Designing an antibody Fv against a bacterial nucleotidyltransferase domain protein

The target was a bacterial polymerase beta nucleotidyltransferase domain-containing protein, or possibly one domain of it.

Target sequence: MTPILDLTPTQQALLMQLMQQFIPGIRVWAFGSRVKGNARPSSDLDLVVFSKPSQRSQVFALQEALEESNLPFNVDLLIWDEIPDNFKTTIQNGFIELGVNAARKR

Starting Fv, with VH and VL each numbered sequentially: VH: QVQLVQSGAEVKKPGASVKVSCKASGYTFDGYAMHWVRQAPGQGLEWMGRILHVVDEKKYAPRLQDRVTMTRDTSTSTVYMELSSLRSEDTAVYYCARYDLRFIEELYWGQGTTVTVSS VL: DVVMTQSPLSLPVTLGQPASISCKSSQSLVRRNGRTRLNWFQQRPGQSPRRLIYEASNRDSGVPDRFSGSGSGTDFTLKISRVEAEDVGVYYCMQHLRGTLTFGQGTRLEIK

This is the structural model for those sequences.
């Protein structure tokens, strides 16, 4: 009922900082093994973003920043509107919404 | 057009430290990785480390990690590389190289900073 | 750690003839998104390195079309279709996986 994202506090802080810098105000869900509680330290982090087509360059920049970062695993970054409907249903049954807000000035 | 301007040449004695700056001129987007690469006379290019600017995250080459420190000043769009406990084999040209991560992997090099360590 | 190996290390070429430089990596440079993390650089005497090719095969802005890159996975090639006098210099391949850079040893191209 209250799933916990399986990241260290340092890893979660880094992820949230990169998300705020590159995709502020875009909704992001985590899913997969790190939400279900069966992840290994090397397991991928599975994310889906609710971006518009006009925001694809921001999403690609976040992807590059995650690749450049010290995270010790791959981050799978999917765009909600580009995945099959049956996969959307699977994600909706097990996710955590990450707390990315639109404005940094507040 | 972004240009990277590095601080001037340095002459140092063994055991001293050197701090090289790299400043972006013009408009800059904070979402970049700044790498430092050096080249000893007549030698190839050696990666020293990088700072992921916006989050102040550092990664250093294992050979140098005990002696290198990278820092940033966001207010001046400047990144610094400091190398301590200098040896004669640290004589090299030091380059900053910037990847802009926002769009097509744009890459810019600084002009180089010559550091000479007199034995 | 990724090891990058170039060959040849010295490449004398007759003006107007083709040149080819090989680069091999100890690991695949292709990421899960299909992008290849390999660049080619040219360094003329006394100058900073200049990128020629990114993502193994894309020419950077302002690079003449006589330069081309190819390859996949671990084996990469830089070709110059017709060498000109201005092409003298040292050529490096470079990998950039996971926030690190590794350069090949360099290939010194000279006109003979």
């Amino acid at each position: 009922m209250t799933p916990i994202l399986d990241l260290t506090p340092t890893q979660q802080a880094l992820l949230m900082q990169l998300m705020q810098q590159f995709i502020p105000g875009i909704r992001v869900w985590a899913f997969g093994s790190r939400v279900k509680g069966n992840a290994r330290p090397s397991s991928d982090l599975d994310l889906v973003v609710f971006s518009k087509p006009s925001q694809r360059s921001q999403v690609f920049a976040l992807q590059e920043a995650l690749e450049e970062s010290n995270l010790p695993f791959n981050v799978d970054l999917l765009i909600w509107d580009e995945i099959p409907d049956n996969f959307k249903t699977t994600i909706q049954n097990g996710f955590i919404e990450l707390g990315v807000n639109a404005a940094r000035k507040r | 057009q972004v240009q990277l301007v590095q601080s001037g040449a340095e002459v140092k004695k063994p055991g001293a430290s050197v701090k090289v700056s790299c400043k972006a001129s013009g408009y800059t987007f904070d979402g970049y990785a700044m790498h430092w690469v050096r080249q000893a006379p007549g030698q190839g290019l050696e990666w020293m480390g990088r700072i992921l600017h916006v989050v102040d995250e550092k990664k250093y080459a294992p050979r140098l990690q005990d002696r290198v420190t990278m820092t940033r000043d966001t207010s001046t769009s400047t990144v610094y590389m400091e190398l301590s406990s200098l040896r004669s084999e640290d004589t090299a040209v030091y380059y900053c190289a910037r990847y802009d991560l926002r769009f097509i992997e744009e890459l810019y090099w600084g002009q180089g900073t010559t550091v000479t360590v007199s034995s | 750690d990724v090891v990058m190996t170039q060959s040849p290390l010295s490449l004398p070429v007759t003006l107007g003839q083709p040149a080819s430089i090989s680069c091999k990596s100890s690991q695949s440079l292709v990421r899960r998104n299909g992008r290849t993390r390999l660049n080619w650089f040219q360094q003329r005497p006394g100058q900073s390195p200049r990128r020629l090719i990114y993502e193994a095969s894309n020419r950077d802005s302002g690079v003449p079309d006589r330069f081309s890159g190819s390859g996949s996975g671990t084996d990469f090639t830089l070709k110059i279709s017709r060498v000109e006098a201005e092409d003298v210099g040292v050529y490096y391949c470079m990998q950039h996986l996971r926030g690190t850079l590794t350069f090949g040893q360099g290939t010194r191209l000279e006109i003979k």

All structures and binding effects described here were computed, and only experiments could confirm them.

The first variant carried VL Arg35Phe, in CDR-L1, where the arginine had formed a salt bridge with target Glu64. It ranked worse than the starting design, which was retained. The model could not place the variant on the target with confidence, so its contacts were unknown. Plausibly, an uncharged ring was a poor substitute for a cation beside a glutamate.

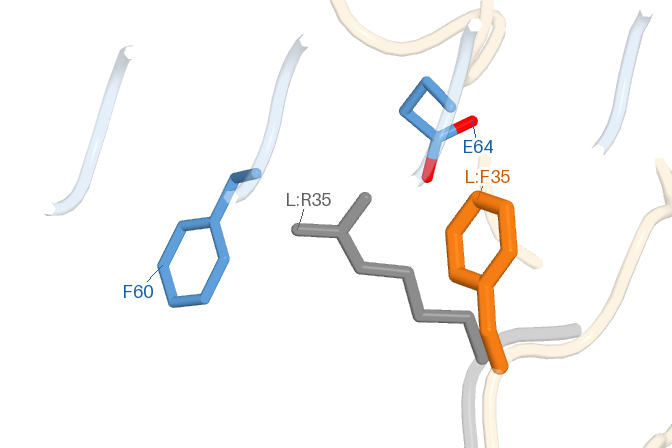
VL Arg35Phe near target Phe60 and Glu64, with the variant laid onto the earlier pose, the old side chain in gray, the new one in orange and target residues in blue. Here and below, any dashes link polar atoms that lie close in one sampled model; a bond that most other predictions lack is treated as absent in the text.

Next came VH Lys58His + VH Arg102Thr. Lys58, in CDR-H2, had hydrogen-bonded through its backbone to target Asn70, while Arg102, in CDR-H3, had rested against target Ala61. The pair was predicted to impair binding and was dropped. Again no reliable pose emerged, and the decline could not be assigned to either substitution.

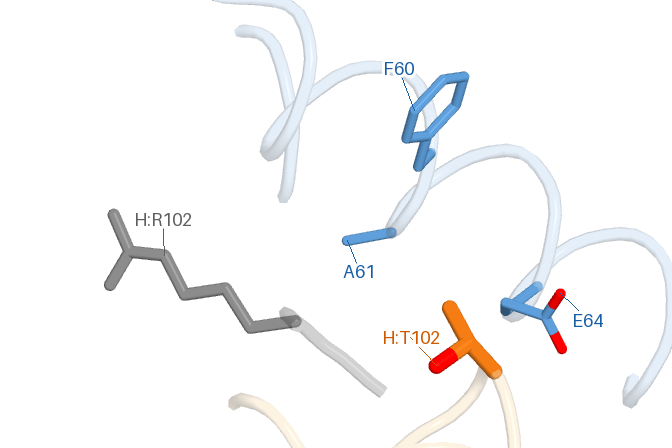
VH Arg102Thr near target Phe60, Ala61 and Glu64, with the variant superimposed on the earlier pose.

VH Tyr99Lys changed a CDR-H3 residue that had made no lasting contact with the target. The modelled interface improved greatly, and this became the best design so far. The lysine formed a salt bridge with target Glu68, and VH Leu101 gained contact with target Phe22. Glu68 shares a helix with Glu64 and Glu67, so a flexible, positively charged side chain probably complemented an acidic surface that the tyrosine had not engaged.

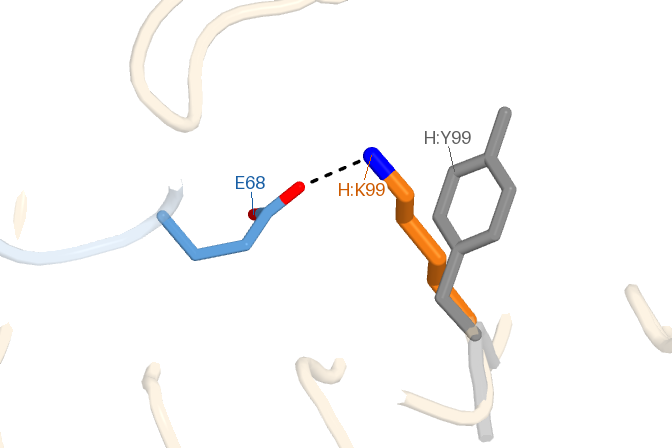
VH Tyr99Lys beside target Glu68.

On that background, VH Arg50His + VH Lys58Gln altered CDR-H2. Arg50 had hydrogen-bonded to the backbone of target Glu68 and to target Asn70, which the backbone of Lys58 also engaged. The variant was superior by the score, and both substitutions were carried forward. His50 gave up Asn70 but kept the bond to the Glu68 backbone, and it also lay against that glutamate and bonded to its side chain. Gln58 preserved the backbone bond to Asn70. Elsewhere, VL Arg31 settled against target Asn74 and VL Arg32 gained a salt bridge with target Asp46. A closer fit around Glu68 may have helped, but this comparison could not divide the credit.

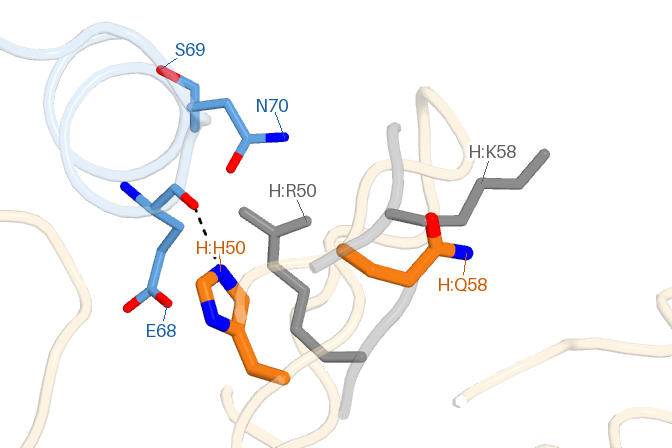
VH Arg50His + VH Lys58Gln with target Glu68, Ser69 and Asn70.

In CDR-L3, VL Arg98Gly replaced a residue that had touched target Phe73, hydrogen-bonded to Asn74 and used its backbone to bond to Glu67. By the model, this variant was less likely to bind than the best design so far, and it was set aside. Glycine kept only the backbone bond. VH His50 also lost its bond to the target Glu68 side chain, and VL Glu55 came close to the like-charged target Glu64. The arginine side chain probably helped hold the target loop containing Phe73 and Asn74.

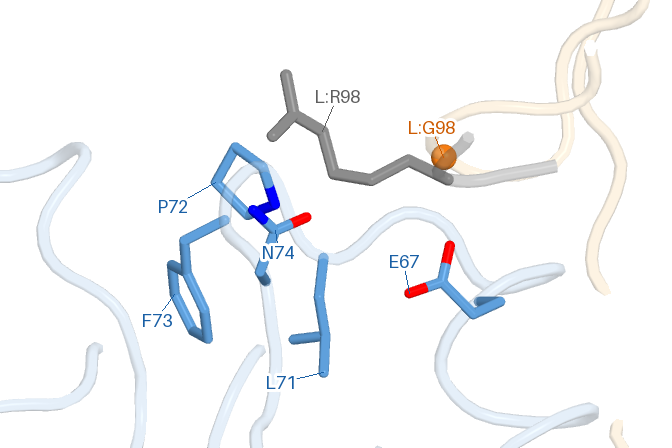
VL Arg98Gly with target Glu67 and the loop from Leu71 to Asn74.

VL Arg37Phe involved a CDR-L1 arginine that had formed salt bridges with target Glu64 and Glu67 and lain along the latter. It was predicted to improve binding and became the best design so far. The ring kept the packing against Glu67 without either salt bridge, while VH Glu57 lost contact with target Leu14. These contacts did not explain the gain. One possibility is that the charge was dispensable, since other basic binder residues served both glutamates, and that a ring cost less to remove from water.

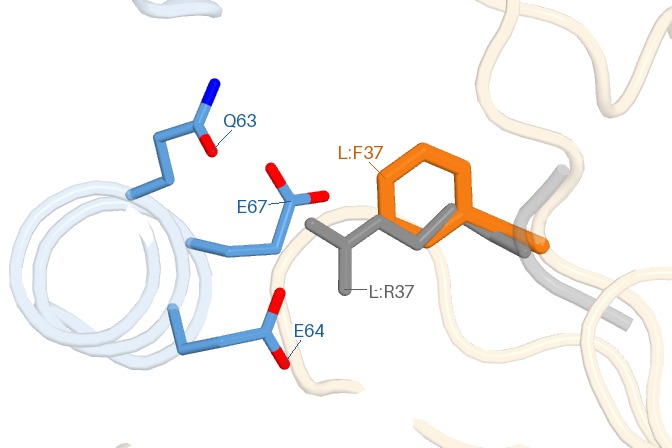
VL Arg37Phe beside target Gln63, Glu64 and Glu67.

The next variant combined VH Val54Ala + VL Arg35Tyr. The CDR-H2 valine had sat against target Gln21 and Phe22, and the arginine had paired with target Glu64. It ranked far worse and was discarded. Ala54 made no stable contact, whereas Tyr35 lay against target Phe60, Gln63 and Glu64 and hydrogen-bonded to Glu64. VL Arg32 and Asn33 gained contacts, but VH Ala33 and His50 lost interactions with target Glu68, and VH Val55 left target Leu14. The new contacts apparently could not offset the lost charge pair and packing, although the share of each substitution was unresolved.

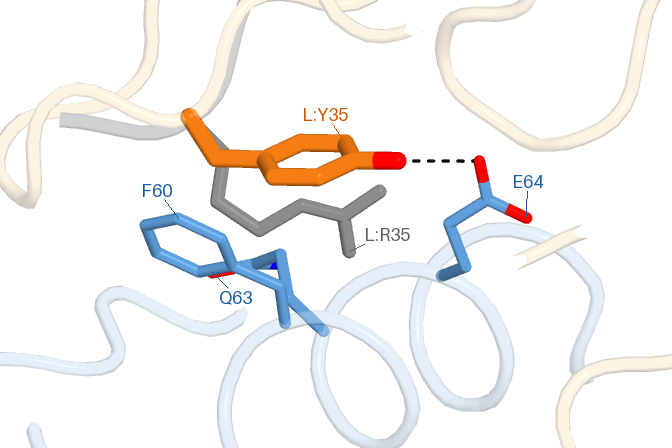
VL Arg35Tyr near target Phe60, Gln63 and Glu64, with the earlier binder laid onto the new pose.

VH Arg102Tyr was tried where the arginine by now only grazed target Ser57, Phe60 and Ala61. The ranking was essentially unchanged, so arginine stayed. Tyrosine packed against target Phe22, Ser57 and Ala61, VH Glu57 regained target Leu14, and VL Arg32 added packing against target Asp44. The extra contact brought no clear predicted benefit, which suggested that closer packing at this position mattered little.

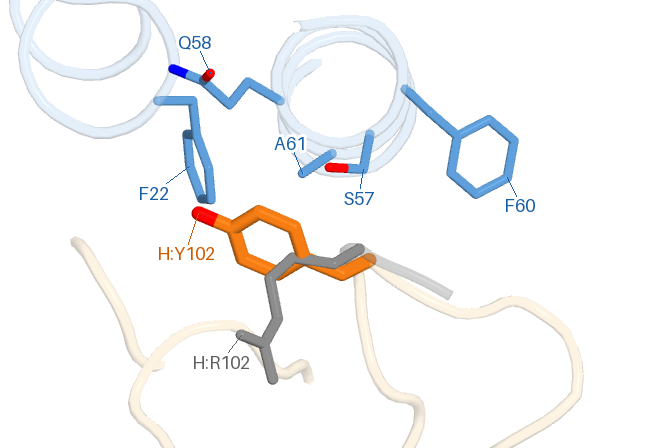
VH Arg102Tyr among target Phe22, Ser57, Gln58, Phe60 and Ala61.

At the neighboring position, VH Leu101Trp enlarged a side chain that had nestled against Ala61, Glu64 and Ala65 on the target helix. The modelled interface deteriorated, and leucine was kept. Of those partners, tryptophan retained only Ala61. Despite gains such as VH Tyr32 against target Glu64, VH His50 lost its bond to the Glu68 side chain and VH Leu52 its packing there. The indole was probably too bulky for the leucine's site and disturbed the fit of CDR-H2.

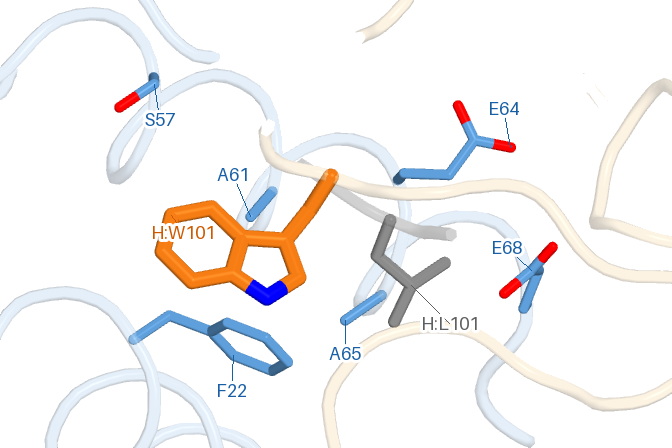
VH Leu101Trp with target Phe22, Ser57, Ala61, Glu64, Ala65 and Glu68.

VL His96Lys placed a positive charge in CDR-L3, where histidine had only brushed target Glu67. This variant was far inferior by the score and was not adopted. Yet the lysine formed a salt bridge with target Glu64, and VH Glu57 touched target Leu14, so the contacts offered no explanation. Because VH Lys99 and VL Arg35 already paired with Glu64, another cation may have crowded like charges together or been costly to bury.

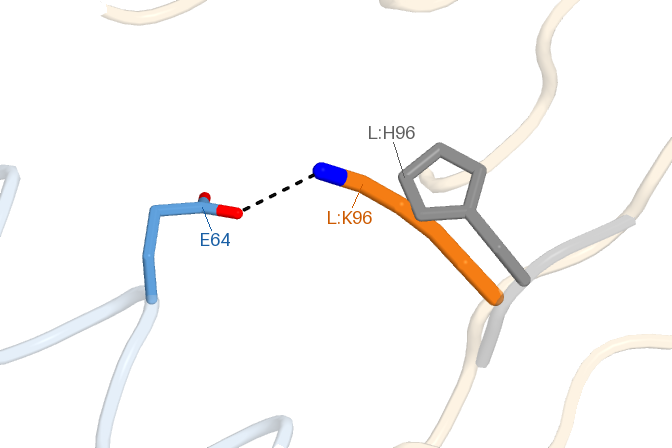
VL His96Lys beside target Glu64.

VL Arg35Thr put a short polar residue in place of the arginine that bridged to target Glu64. The model predicted a large impairment of binding, and arginine remained. Threonine scarcely reached target Phe60, Gln63 and Glu64. A few contacts appeared elsewhere, but VH Glu57, Lys59 and Leu101 lost their packing against target Ser69, Asn70 and Ala61, respectively. Together with the phenylalanine and tyrosine variants, this suggested that the position needed both reach and positive charge.

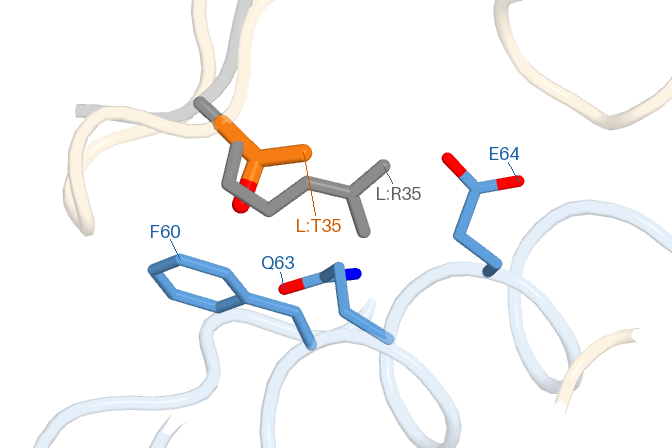
VL Arg35Thr near target Phe60, Gln63 and Glu64, with the earlier binder superimposed on the new pose.

VL Arg98Gly was then tested in the design containing VL Phe37. Here the arginine had contacted target Glu67, Phe73 and Asn74 as before, and had also bonded to the backbone of Pro72. The variant ranked worse and was left behind. At position 98 only the backbone bond to Glu67 survived. Among other shifts, VH Val54 moved from target Gln21 and Phe22 to Gln17, VH His50 lost its bond to the Glu68 side chain, and VH Glu105 approached the like-charged target Glu64. The same outcome in both backgrounds strengthened the case for a side chain that reached the target loop, though glycine's flexibility may also have contributed.

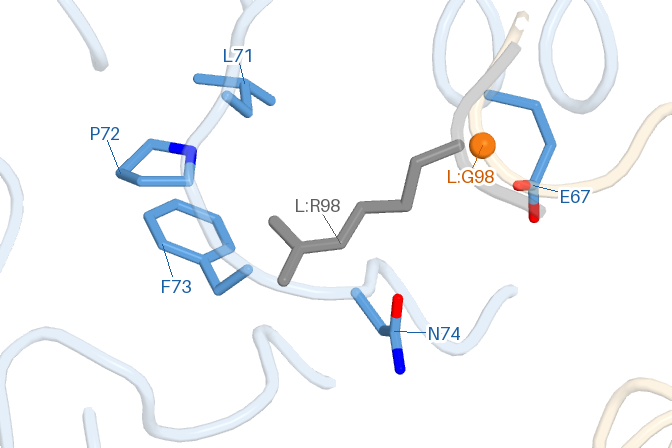
VL Arg98Gly in the VL Phe37 background, with target Glu67 and Leu71 through Asn74.

VH Phe103His exchanged a CDR-H3 ring that had leaned on target Ser57 for a smaller, more polar one. Binding became less likely, by the model, so phenylalanine was retained. Histidine found no steady partner on the target, and VH Glu57 traded its packing against target Ser69 for Leu14. The larger, more hydrophobic ring probably sat better against this end of the helix.

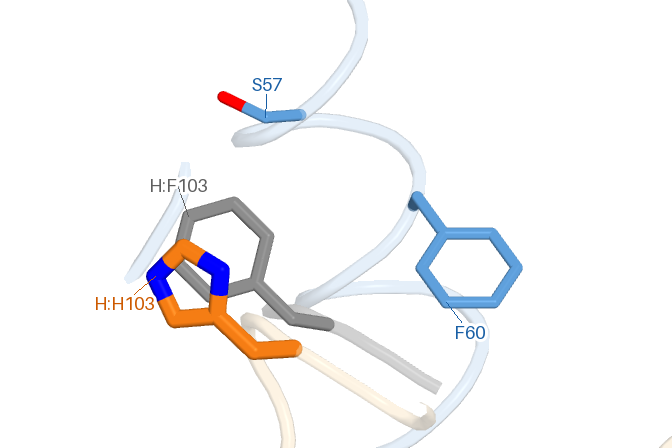
VH Phe103His near target Ser57 and Phe60.

VH His50Arg restored the starting residue where histidine had packed against target Glu68 and bonded to its backbone and side chain. It ranked about level with the best design so far, and histidine stayed. Arginine kept the backbone bond, formed a salt bridge with Glu68 and regained the hydrogen bond to target Asn70. Either residue therefore seemed a suitable partner for Glu68. This hinted that VH Gln58 had contributed to the earlier joint gain, but the intervening change at VL position 37 left that uncertain.

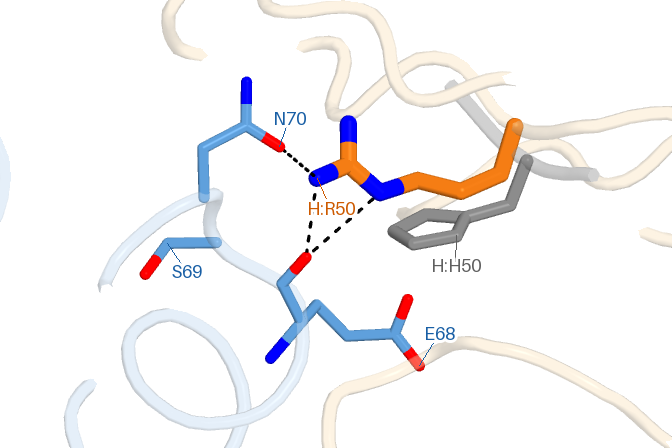
VH His50Arg with target Glu68, Ser69 and Asn70.

In VH Leu101Phe + VL Phe37Tyr, the replaced leucine had contacted target Ala61, Glu64 and Ala65, and the replaced phenylalanine target Glu67. The modelled interface deteriorated sharply, and neither substitution was kept. Tyr37 maintained the packing and added a hydrogen bond to Glu67, but Phe101 touched only Ala61. Although VL Arg31 gained a salt bridge with target Asp76 and VH Ala33 a backbone bond to Glu68, VH His50 and Leu52 lost interactions with Glu68, and VH Val54 left target Phe22. The resemblance to the tryptophan variant pointed toward aromatic bulk at VH position 101, without excluding a cost from the tyrosine.

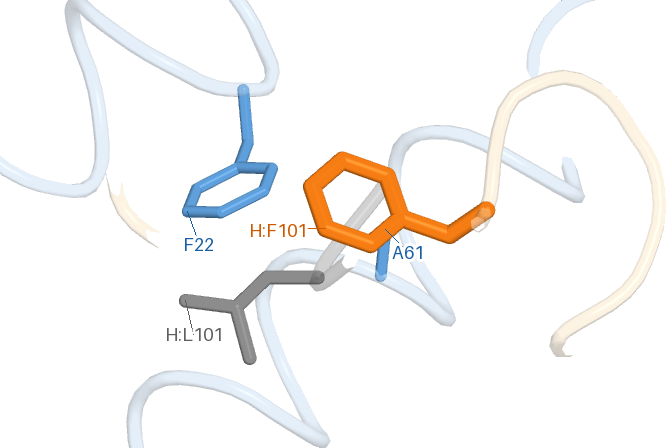
VH Leu101Phe near target Phe22 and Ala61, with the earlier binder laid onto the new pose.

VL Arg98Lys changed the residue that had engaged target Glu67, Pro72, Phe73 and Asn74. Predicted binding was about the same, and arginine was kept. Lysine preserved the backbone bond to Glu67 and hydrogen-bonded to the backbones of target Leu71 and Phe73. Set beside the glycine results, this suggested that the loop accepted either long, positively charged hydrogen-bond donor.

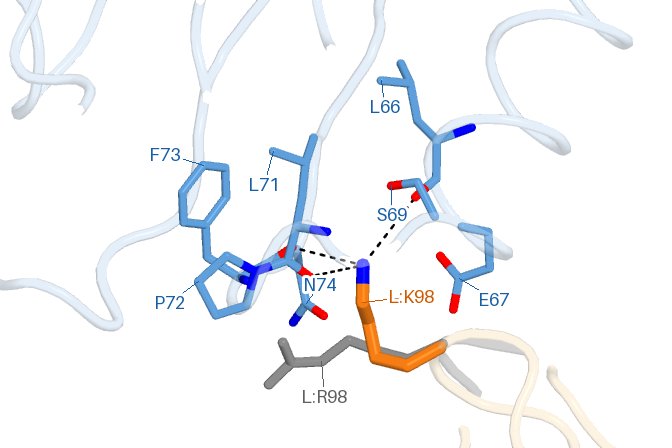
VL Arg98Lys with target Leu66, Glu67, Ser69 and Leu71 through Asn74.

The best design overall carried VH Arg50His + VH Lys58Gln + VH Tyr99Lys + VL Arg37Phe. It ranked far better than the start, and its interface was predicted with confidence.

Final sequences: VH: QVQLVQSGAEVKKPGASVKVSCKASGYTFDGYAMHWVRQAPGQGLEWMGHILHVVDEQKYAPRLQDRVTMTRDTSTSTVYMELSSLRSEDTAVYYCARKDLRFIEELYWGQGTTVTVSS VL: DVVMTQSPLSLPVTLGQPASISCKSSQSLVRRNGRTFLNWFQQRPGQSPRRLIYEASNRDSGVPDRFSGSGSGTDFTLKISRVEAEDVGVYYCMQHLRGTLTFGQGTRLEIK

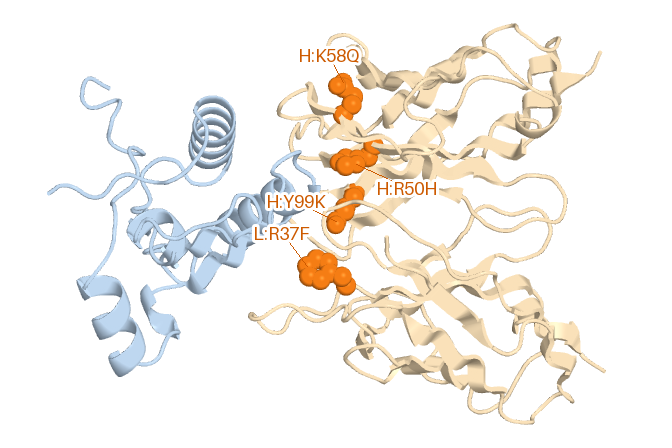
The whole final complex, with the target in pale blue, the binder in pale orange and side chains that differ from the start as orange spheres.

Against this target, the predictions favored well-placed positive charges facing the acidic helix. VH Lys99 paired with target Glu64 and Glu68, VL Arg35 with Glu64, and VL Arg31 with Glu67, while VL Arg32 reached a further acidic patch at Asp44, Asp46 and Asp76. Arg31 and Arg32 were never varied, so their value was inferred from contacts alone. Histidine or arginine at VH position 50 suited target Glu68, and arginine or lysine at VL position 98 suited the loop from Leu71 to Asn74. VH residues 57 to 59 held target Asn70, partly through the backbone of Gln58.

Around these polar contacts, the model favored hydrophobic side chains of fitting size: leucine at VH position 101, and phenylalanine at VH position 103 and VL position 37. VH Phe29, Val54 and Val55 covered the target helix from Leu14 to Phe22. The predictions argued against uncharged replacements for VL Arg35, glycine at VL position 98, bulky aromatics at VH position 101, histidine at VH position 103, and lysine at VL position 96, where even a new salt bridge came with a much poorer ranking.